Edits to a minibinder against a DUF218 domain-containing protein

The target was a DUF218 domain-containing protein from Dikarya.

Target sequence: MASDDSPAAQIARDAELVYNYHRMGMALRPADAIFCLCSLDLRVAERAAQLLLDGLAGPDGLLIFSGGSGKLTEGRFAGQPEADVFAAVARRMGVPDSRILVEPRSANTGENVRFTRELLRDRGLSPRSFVLVQKPYMERRTYATFCKQWLPTASASESNEQQQQPEFTVTSPQMSFGEYPDADNPRDLVINIMVGDLVRIRTYPALGFQIPQDIPADVWEAGQRLIAAGFDGHLP

Starting binder sequence: SYEELLESNSPEARQFREALREKLEENAAANGGVMTKHVFMEALAEVSEELKAQGLNFADHIPEPDDDDDDDSYYIEVYERLR

Structure prediction before any mutation:
Amino acid sequence: MASDDSPAAQIARDAELVYNYHRMGMALRPADAIFCLCSLDLRVAERAAQLLLDGLAGPDGLLIFSGGSGKLTEGRFAGQPEADVFAAVARRMGVPDSRILVEPRSANTGENVRFTRELLRDRGLSPRSFVLVQKPYMERRTYATFCKQWLPTASASESNEQQQQPEFTVTSPQMSFGEYPDADNPRDLVINIMVGDLVRIRTYPALGFQIPQDIPADVWEAGQRLIAAGFDGHLP
Amino acid sequence: SYEELLESNSPEARQFREALREKLEENAAANGGVMTKHVFMEALAEVSEELKAQGLNFADHIPEPDDDDDDDSYYIEVYERLR
Repeated sequence: MASDDSPAAQIARDAELVYNYHRMGMALRPADAIFCLCSLDLRVAERAAQLLLDGLAGPDGLLIFSGGSGKLTEGRFAGQPEADVFAAVARRMGVPDSRILVEPRSANTGENVRFTRELLRDRGLSPRSFVLVQKPYMERRTYATFCKQWLPTASASESNEQQQQPEFTVTSPQMSFGEYPDADNPRDLVINIMVGDLVRIRTYPALGFQIPQDIPADVWEAGQRLIAAGFDGHLP
Repeated sequence: SYEELLESNSPEARQFREALREKLEENAAANGGVMTKHVFMEALAEVSEELKAQGLNFADHIPEPDDDDDDDSYYIEVYERLR
């Protein structure tokens, strides 16, 4: 059928392209722990808790929630850290408290990594693999941040011994762009955030926050059209 | 530390600040004379890459912004201190 050339139809096509770029499509495998990145979006908590209940981390692995407070959650969660709210969701779903670890101070993805790594070290724990759980349109940035910041310094010339980084896979609630926006995460907010995160994929590697990742030219151009259309509220 | 890059008298810290100041002025001028967080972060990324090409790696000292930080005031303040 002939495509619709309206501005609204172009925005929808561009948004779907950027949304799908952020989703990495990784196959899940059993891991030592499930690491859930917190936000206002409780569907991410539900995804992470269900993965634990389905046995993805075996009988003894931990479900980790990491996240403090942000502008969107401070008032919504009545001052509770995001990780505490997410952990409550998991407990209501039947996850035993003994399998939950909460990191409640982080305010960015790099702090999610560093504060949780310190917490695990203080408990004598060293998981060798993680499934990371995040919003669909933030999977790629989450993966890139964990790969860069888990070890204090990544060395590209070093042997496998010096890159004793855990294995990371990333997943999210398995929902398309058309399905994902809801009352708490309206479509325009989702678009603003994912465009901002696309620009972060371009710029954050030079700042040491993420590993570099290729951005196909059509994805980058779609992001730039979305910015020109006014979706610039969450740029880095 | 990033604070040391902004304040230290070491030759490396002075080189960082001078490069950053020059890039910030250039990018602010391209943005109608207005300093924003976005203008600042772009300048910082550009300076980091330029200095890395000269063998100076400051990226590990740069603090990551909060995920929902949209306040320009800190970045304007740092720019004014560097001018």

Every structure here was predicted, and every binding outcome was inferred from those predictions rather than measured.

1. The first variant put threonine in place of the binder's Ser10, a loop residue with no lasting contact with the target. The edit was predicted to be neutral. Thr10 made no lasting contact either, which probably explained the result. The starting design remained the parent, the best design so far and the basis for the next variant.

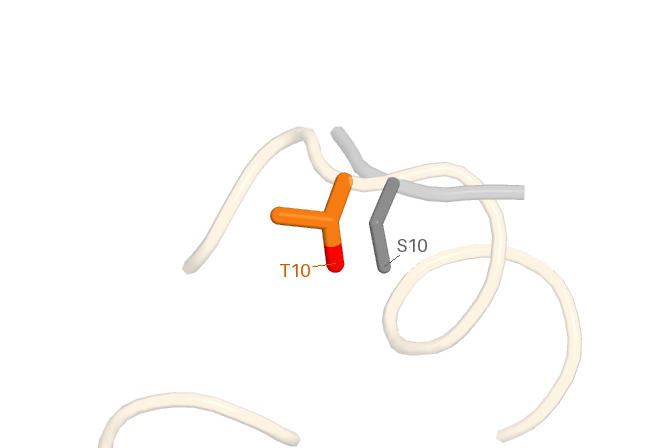
Threonine in place of Ser10, with the old side chain gray and the new one orange; target residues, blue in these close-ups, were too distant to be drawn here. In every panel, a dashed line is a polar contact in that particular model; a bond that most other predictions lack is treated as absent in the text.

2. This variant had tyrosine in place of Ile62, a binder loop residue that rested against the target's Leu207 and Phe209. It outperformed the parent in silico. Tyr62 kept both partners, and hydrogen bonds appeared elsewhere, from binder Lys52 to the backbone of target Ala206 and from the backbone of binder Asp67 to target Arg200. An aromatic ring may have covered this hydrophobic patch better than isoleucine did. The variant became the parent.

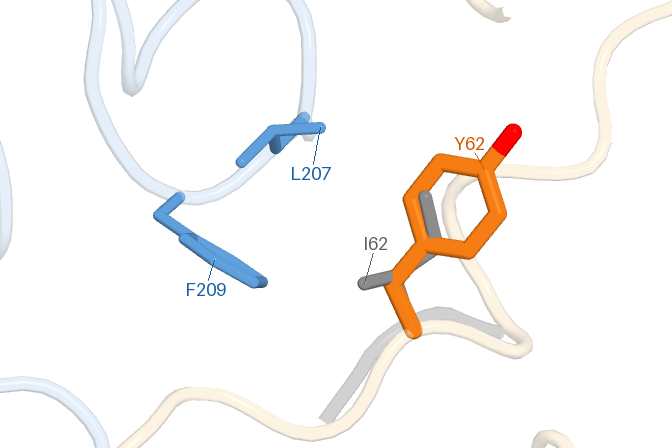
Tyrosine in place of Ile62, with target Leu207 and Phe209.

3. Serine went in place of the binder's Glu64. This loop glutamate had formed a salt bridge with target Arg141 and hydrogen bonds with Gln149 and the backbone of Gly110. It also lay against target Asn108, Tyr204 and Phe209, and its own backbone hydrogen-bonded to Asn108. The variant was far less likely to bind, by the model. No reliable bound arrangement emerged, so new contacts could not be assigned. Serine, short and uncharged, probably could not reach the polar groups that had held the glutamate. The parent was kept.

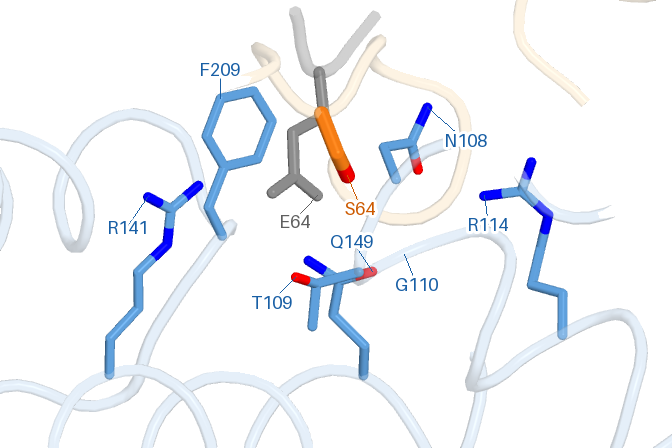
Serine in place of Glu64, with target residues including Asn108, Gly110, Arg141 and Gln149.

4. Two binder edits came together: valine in place of Ala45, in the third helix, and glutamate in place of Ala59, in the loop. Ala45 had sat against target Leu207, while Ala59 only grazed Leu207 and Gly208. The pair was predicted to be beneficial. Val45 touched target Thr203 as well as Leu207, and Glu59 settled against Leu207 and Gly208 and formed a salt bridge with target Lys148. The backbone hydrogen bond from binder Asp67 to target Arg200 was lost. Fuller packing and complementary charge could each have helped, but their contributions were not separated. Both edits joined Tyr62 in the new parent.

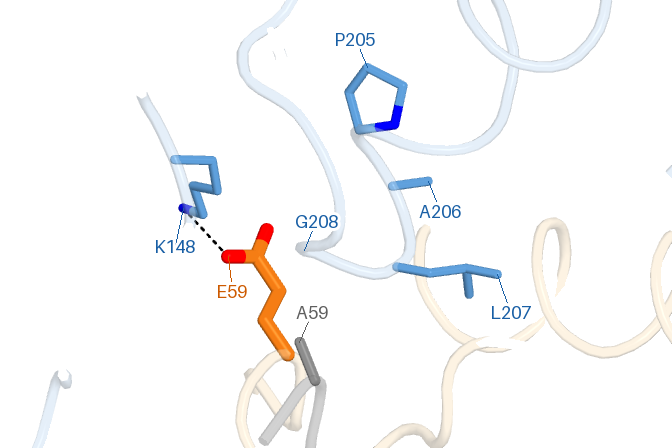
Glutamate in place of Ala59, with target Lys148 and Pro205 through Gly208.

5. The binder loop received leucine in place of Glu64 and tyrosine in place of Asp66. In this parent, Glu64 hydrogen-bonded to target Asn108, Gly110 and Gln149 and touched Phe209, while Asp66 lay against target Ala107, near the like charge of Glu111. The variant underperformed in silico by a wide margin, and the parent stood. The binder could not be placed on the target with confidence. Leucine has no side-chain hydrogen-bonding groups, a loss that may have outweighed any relief from repulsion at position 66, although the tyrosine could also have done harm.

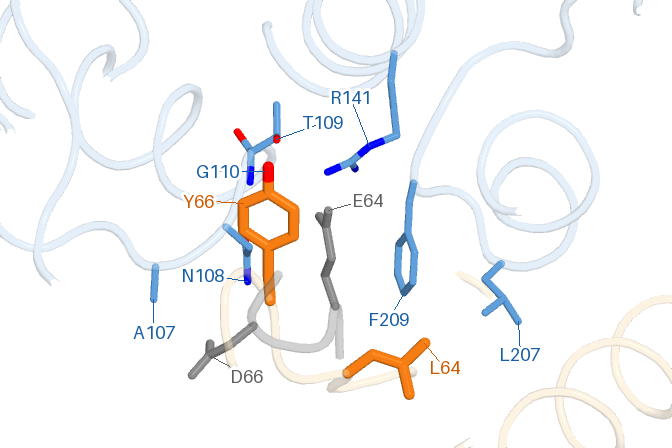
Leucine in place of Glu64 and tyrosine in place of Asp66, overlaid on the parent's pose, with target residues including Ala107, Asn108, Arg141 and Phe209.

6. The binder's third helix took leucine in place of Val45 and valine in place of Ser48. Val45 had contacted target Thr203 and Leu207, and Ser48 had hydrogen-bonded to the backbone of target Ala206. Together the edits were predicted to be strongly deleterious. Leu45 kept the same partners, but Val48, lacking a hydroxyl, lost the hydrogen bond and leaned on Leu207. Binder Glu59 no longer touched Leu207, and binder Asp68 stopped packing against target Lys71. The missing bond, or extra bulk displacing the binder, could have been responsible. Neither edit was kept.

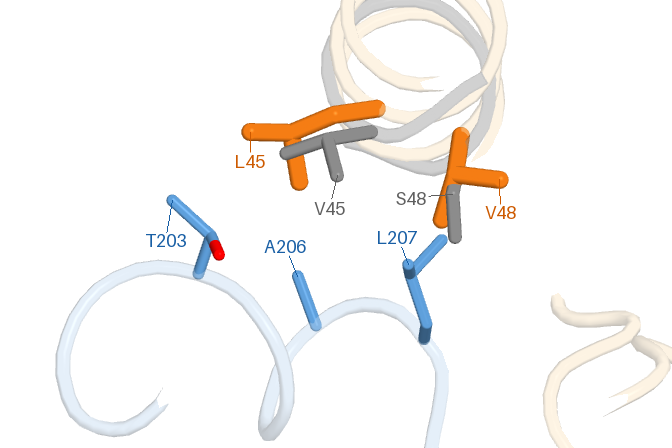
Leucine in place of Val45 and valine in place of Ser48, with target Thr203, Ala206 and Leu207.

7. This variant carried aspartate in place of Glu64 and alanine in place of Pro65. Both binder residues had touched target Phe209 and bonded to Asn108 through their backbones, with Glu64 also reaching Gly110 and Gln149. By the model, it was much less likely to bind. Asp64 lost the glutamate's hydrogen bonds and paired with target Arg114, close to the negative Glu111. Ala65 kept its backbone bond but touched target Tyr204 instead of Phe209, and binder Asp67 gained contacts with target Arg200 and Tyr204. The rearrangement suggested that charge at position 64 was insufficient without glutamate's length, though losing proline's rigidity may also have mattered. The parent was unchanged.

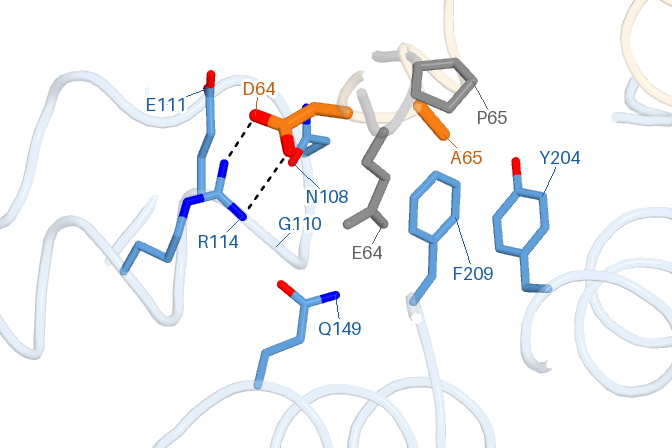
Aspartate in place of Glu64 and alanine in place of Pro65, with target residues including Asn108, Glu111, Arg114 and Tyr204.

8. Alanine went in place of the binder's Glu49, and valine in place of Glu64. Glu49, in the third helix, had rested on target Ala206, while Glu64 had engaged Asn108, Gly110, Gln149 and Phe209. The variant badly underperformed the parent in silico and was dropped. It yielded no trustworthy complex. Valine could not supply glutamate's side-chain hydrogen bonds, an explanation consistent with the earlier edits at position 64, but the effect of Ala49 remained unknown.

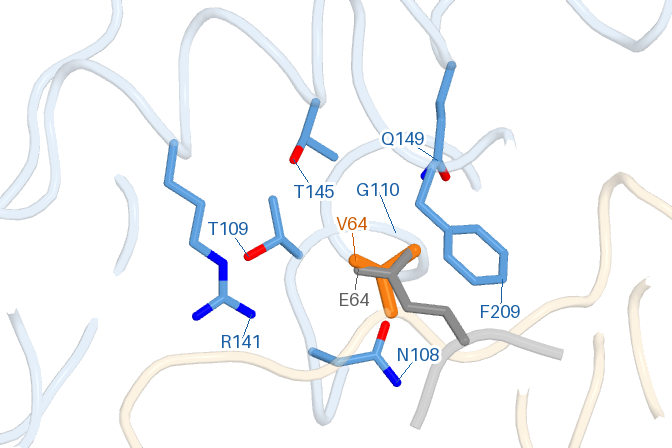
Valine in place of Glu64, with target residues including Asn108, Gly110, Gln149 and Phe209.

9. The edit was threonine in place of Asp70, a binder loop residue that lay against target Lys71 and formed a salt bridge with it. The variant was about as likely to bind as the parent, by the model. Thr70 had no persistent target contact. The salt bridge therefore seemed to contribute little, as is common for charge pairs exposed to water. The parent retained Asp70.

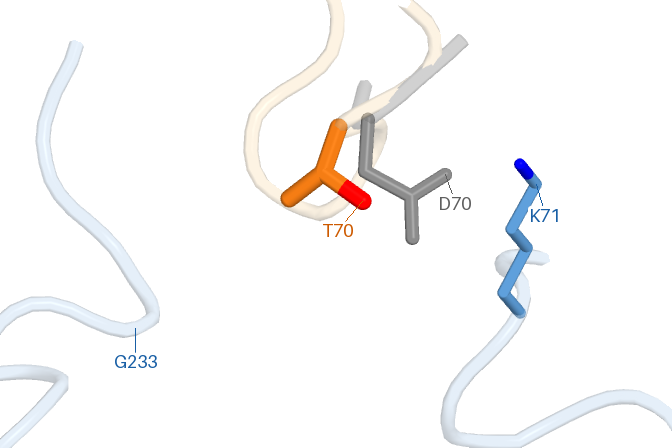
Threonine in place of Asp70, with target Lys71 and Gly233.

10. The binder loop took tyrosine in place of Asp60 and methionine in place of Pro63. Asp60 had touched and hydrogen-bonded to target Thr153, whereas Pro63 only brushed Phe209. The combination was predicted to be highly deleterious, and it was not carried forward. The binder's position was too uncertain for contacts to explain the result. Tyrosine may have been too bulky, or the proline may have been shaping the loop.

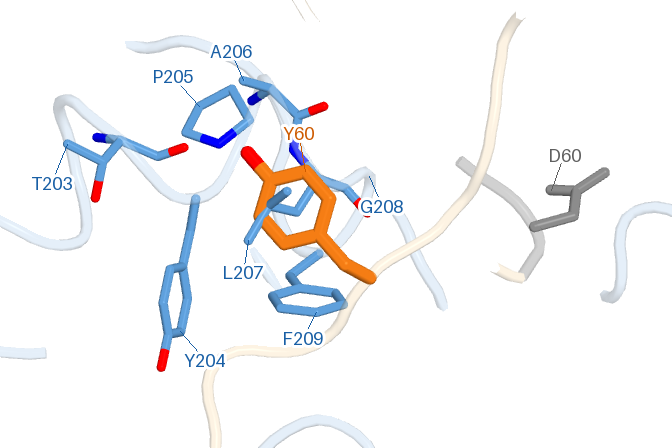
Tyrosine in place of Asp60, overlaid on the parent's pose, with target Thr203 through Phe209.

11. Threonine went in place of the binder's Asp60, the hydrogen-bond partner of target Thr153. This variant performed on a par with the parent in silico. Thr60 still touched Thr153, without the hydrogen bond. Neither that bond nor the negative charge appeared essential, so their loss alone was unlikely to explain variant 10. The parent stayed the same.

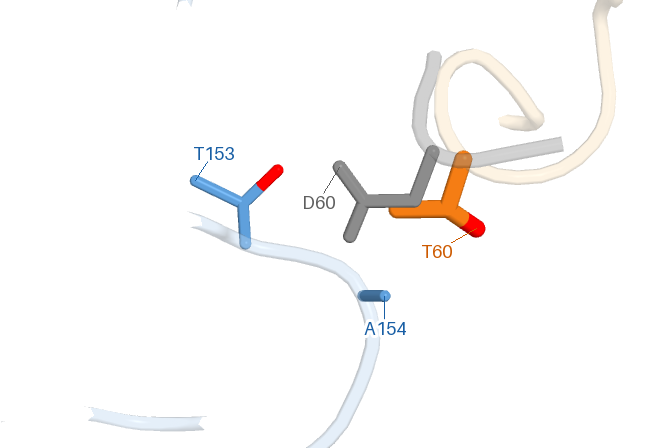
Threonine in place of Asp60, with target Thr153 and Ala154.

12. This variant had lysine in place of the binder's Glu59, which had paired with target Lys148 and rested on Leu207 and Gly208. It was less likely to bind, by the model. Lys59 touched only Gly208. Binder Lys52 also lost its hydrogen bond to target Ala206, and binder Asp60 its packing against target Thr153. Repulsion from Lys148 plausibly shifted this part of the loop. Glu59 was retained.

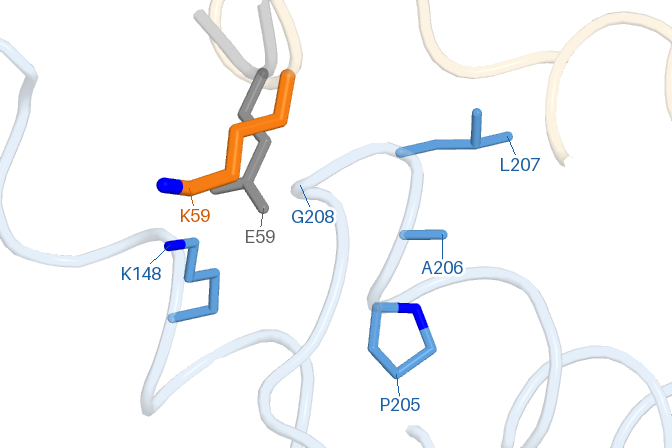
Lysine in place of Glu59, with target Lys148 and Pro205 through Gly208.

13. Aspartate went in place of the same Glu59, shortening the side chain that had met target Lys148, Leu207 and Gly208. The predicted effect was neutral. Asp59 stayed against Leu207 and Gly208 but made no salt bridge. Taken with the lysine variant, this suggested that packing and a compatible charge near Lys148 mattered more than a direct ion pair. The parent was kept.

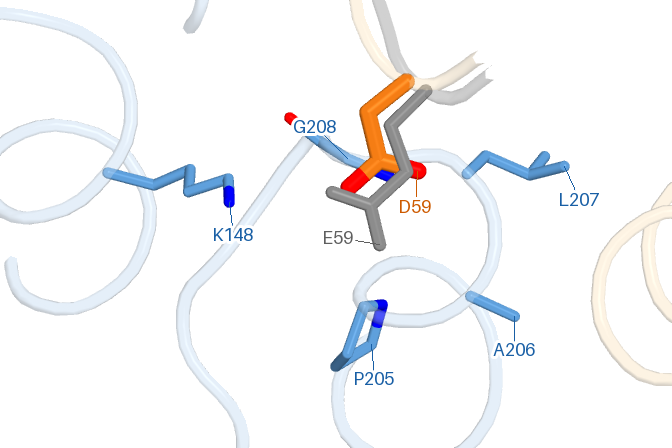
Aspartate in place of Glu59, with target Lys148 and Pro205 through Gly208.

14. The binder received leucine in place of Glu64 and phenylalanine in place of Asp66. Glu64 had hydrogen-bonded to target Asn108, Gly110 and Gln149, and Asp66 had touched Ala107 near Glu111. In silico, the variant greatly underperformed the parent and was set aside. As in variant 5, no dependable bound structure was obtained. Losing the glutamate was again the likeliest cause, although an aromatic residue at position 66 was never tested alone.

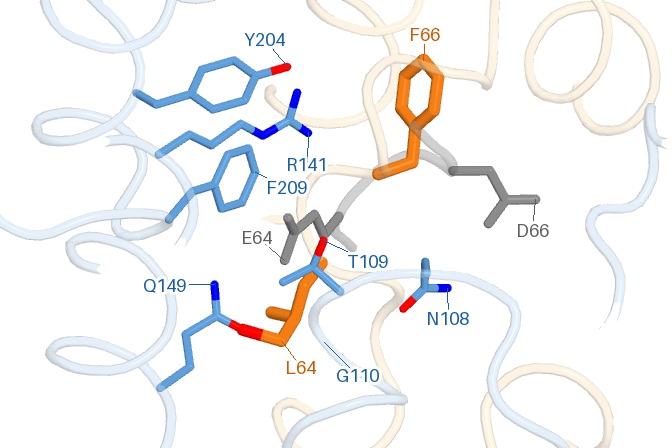
Leucine in place of Glu64 and phenylalanine in place of Asp66, with target residues including Asn108, Gly110, Gln149 and Phe209.

15. The edit was alanine in place of Asp67. This binder loop residue had touched target Asn108, formed a salt bridge with Arg141 and shared a backbone-to-backbone hydrogen bond with Ala107. The edit was predicted to be neutral. Ala67 kept only the backbone bond, which suggested that the aspartate side chain was dispensable. The parent was not replaced.

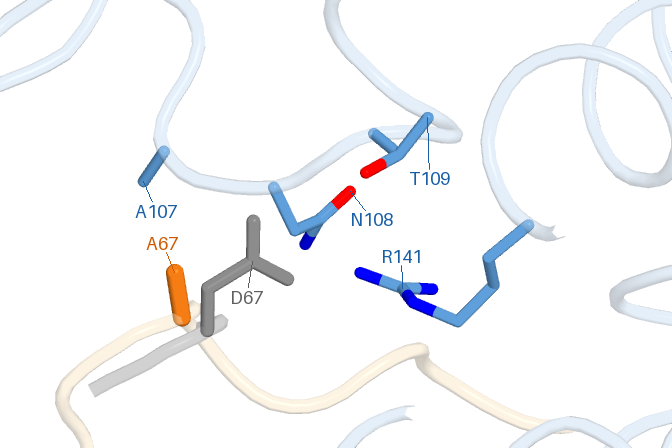
Alanine in place of Asp67, with target Ala107, Asn108, Thr109 and Arg141.

The best design overall was variant 4, with valine in place of Ala45, glutamate in place of Ala59 and tyrosine in place of Ile62. By the model, it was far more likely to bind than the starting design, and its interface was predicted with confidence.

Final binder sequence: SYEELLESNSPEARQFREALREKLEENAAANGGVMTKHVFMEALVEVSEELKAQGLNFEDHYPEPDDDDDDDSYYIEVYERLR

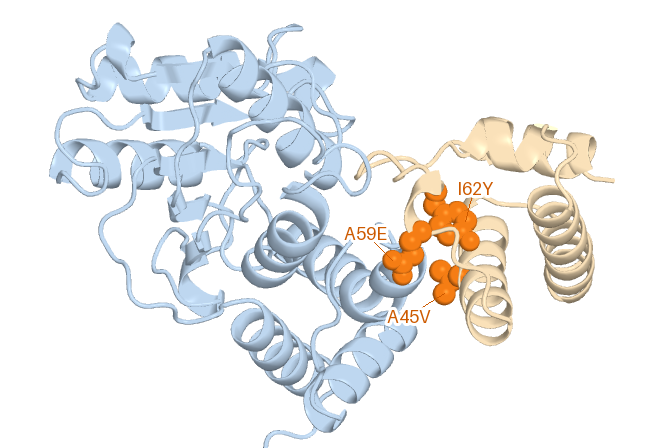
The whole final complex, with the target pale blue, the binder pale orange and the side chains that differed from the start as orange spheres.

The predictions favored a binder that covered the target's hydrophobic patch around Leu207 and Phe209, using an aromatic residue at binder position 62, supported by Leu44, Val45 and Pro65. They also favored glutamate at binder position 64, long enough to hydrogen-bond to target Gly110 and Gln149. Every variant lacking it fared far worse, though only serine was tested alone. At binder position 59, near target Lys148, either acidic residue served. The binder's aspartates at 60, 67 and 70 were less demanding, each tolerating the small uncharged replacement tried. The changes to avoid, by these predictions, were removing Glu64, placing a positive charge at 59, combining leucine at 45 with valine at 48, and putting bulky residues at 60 and 63 together.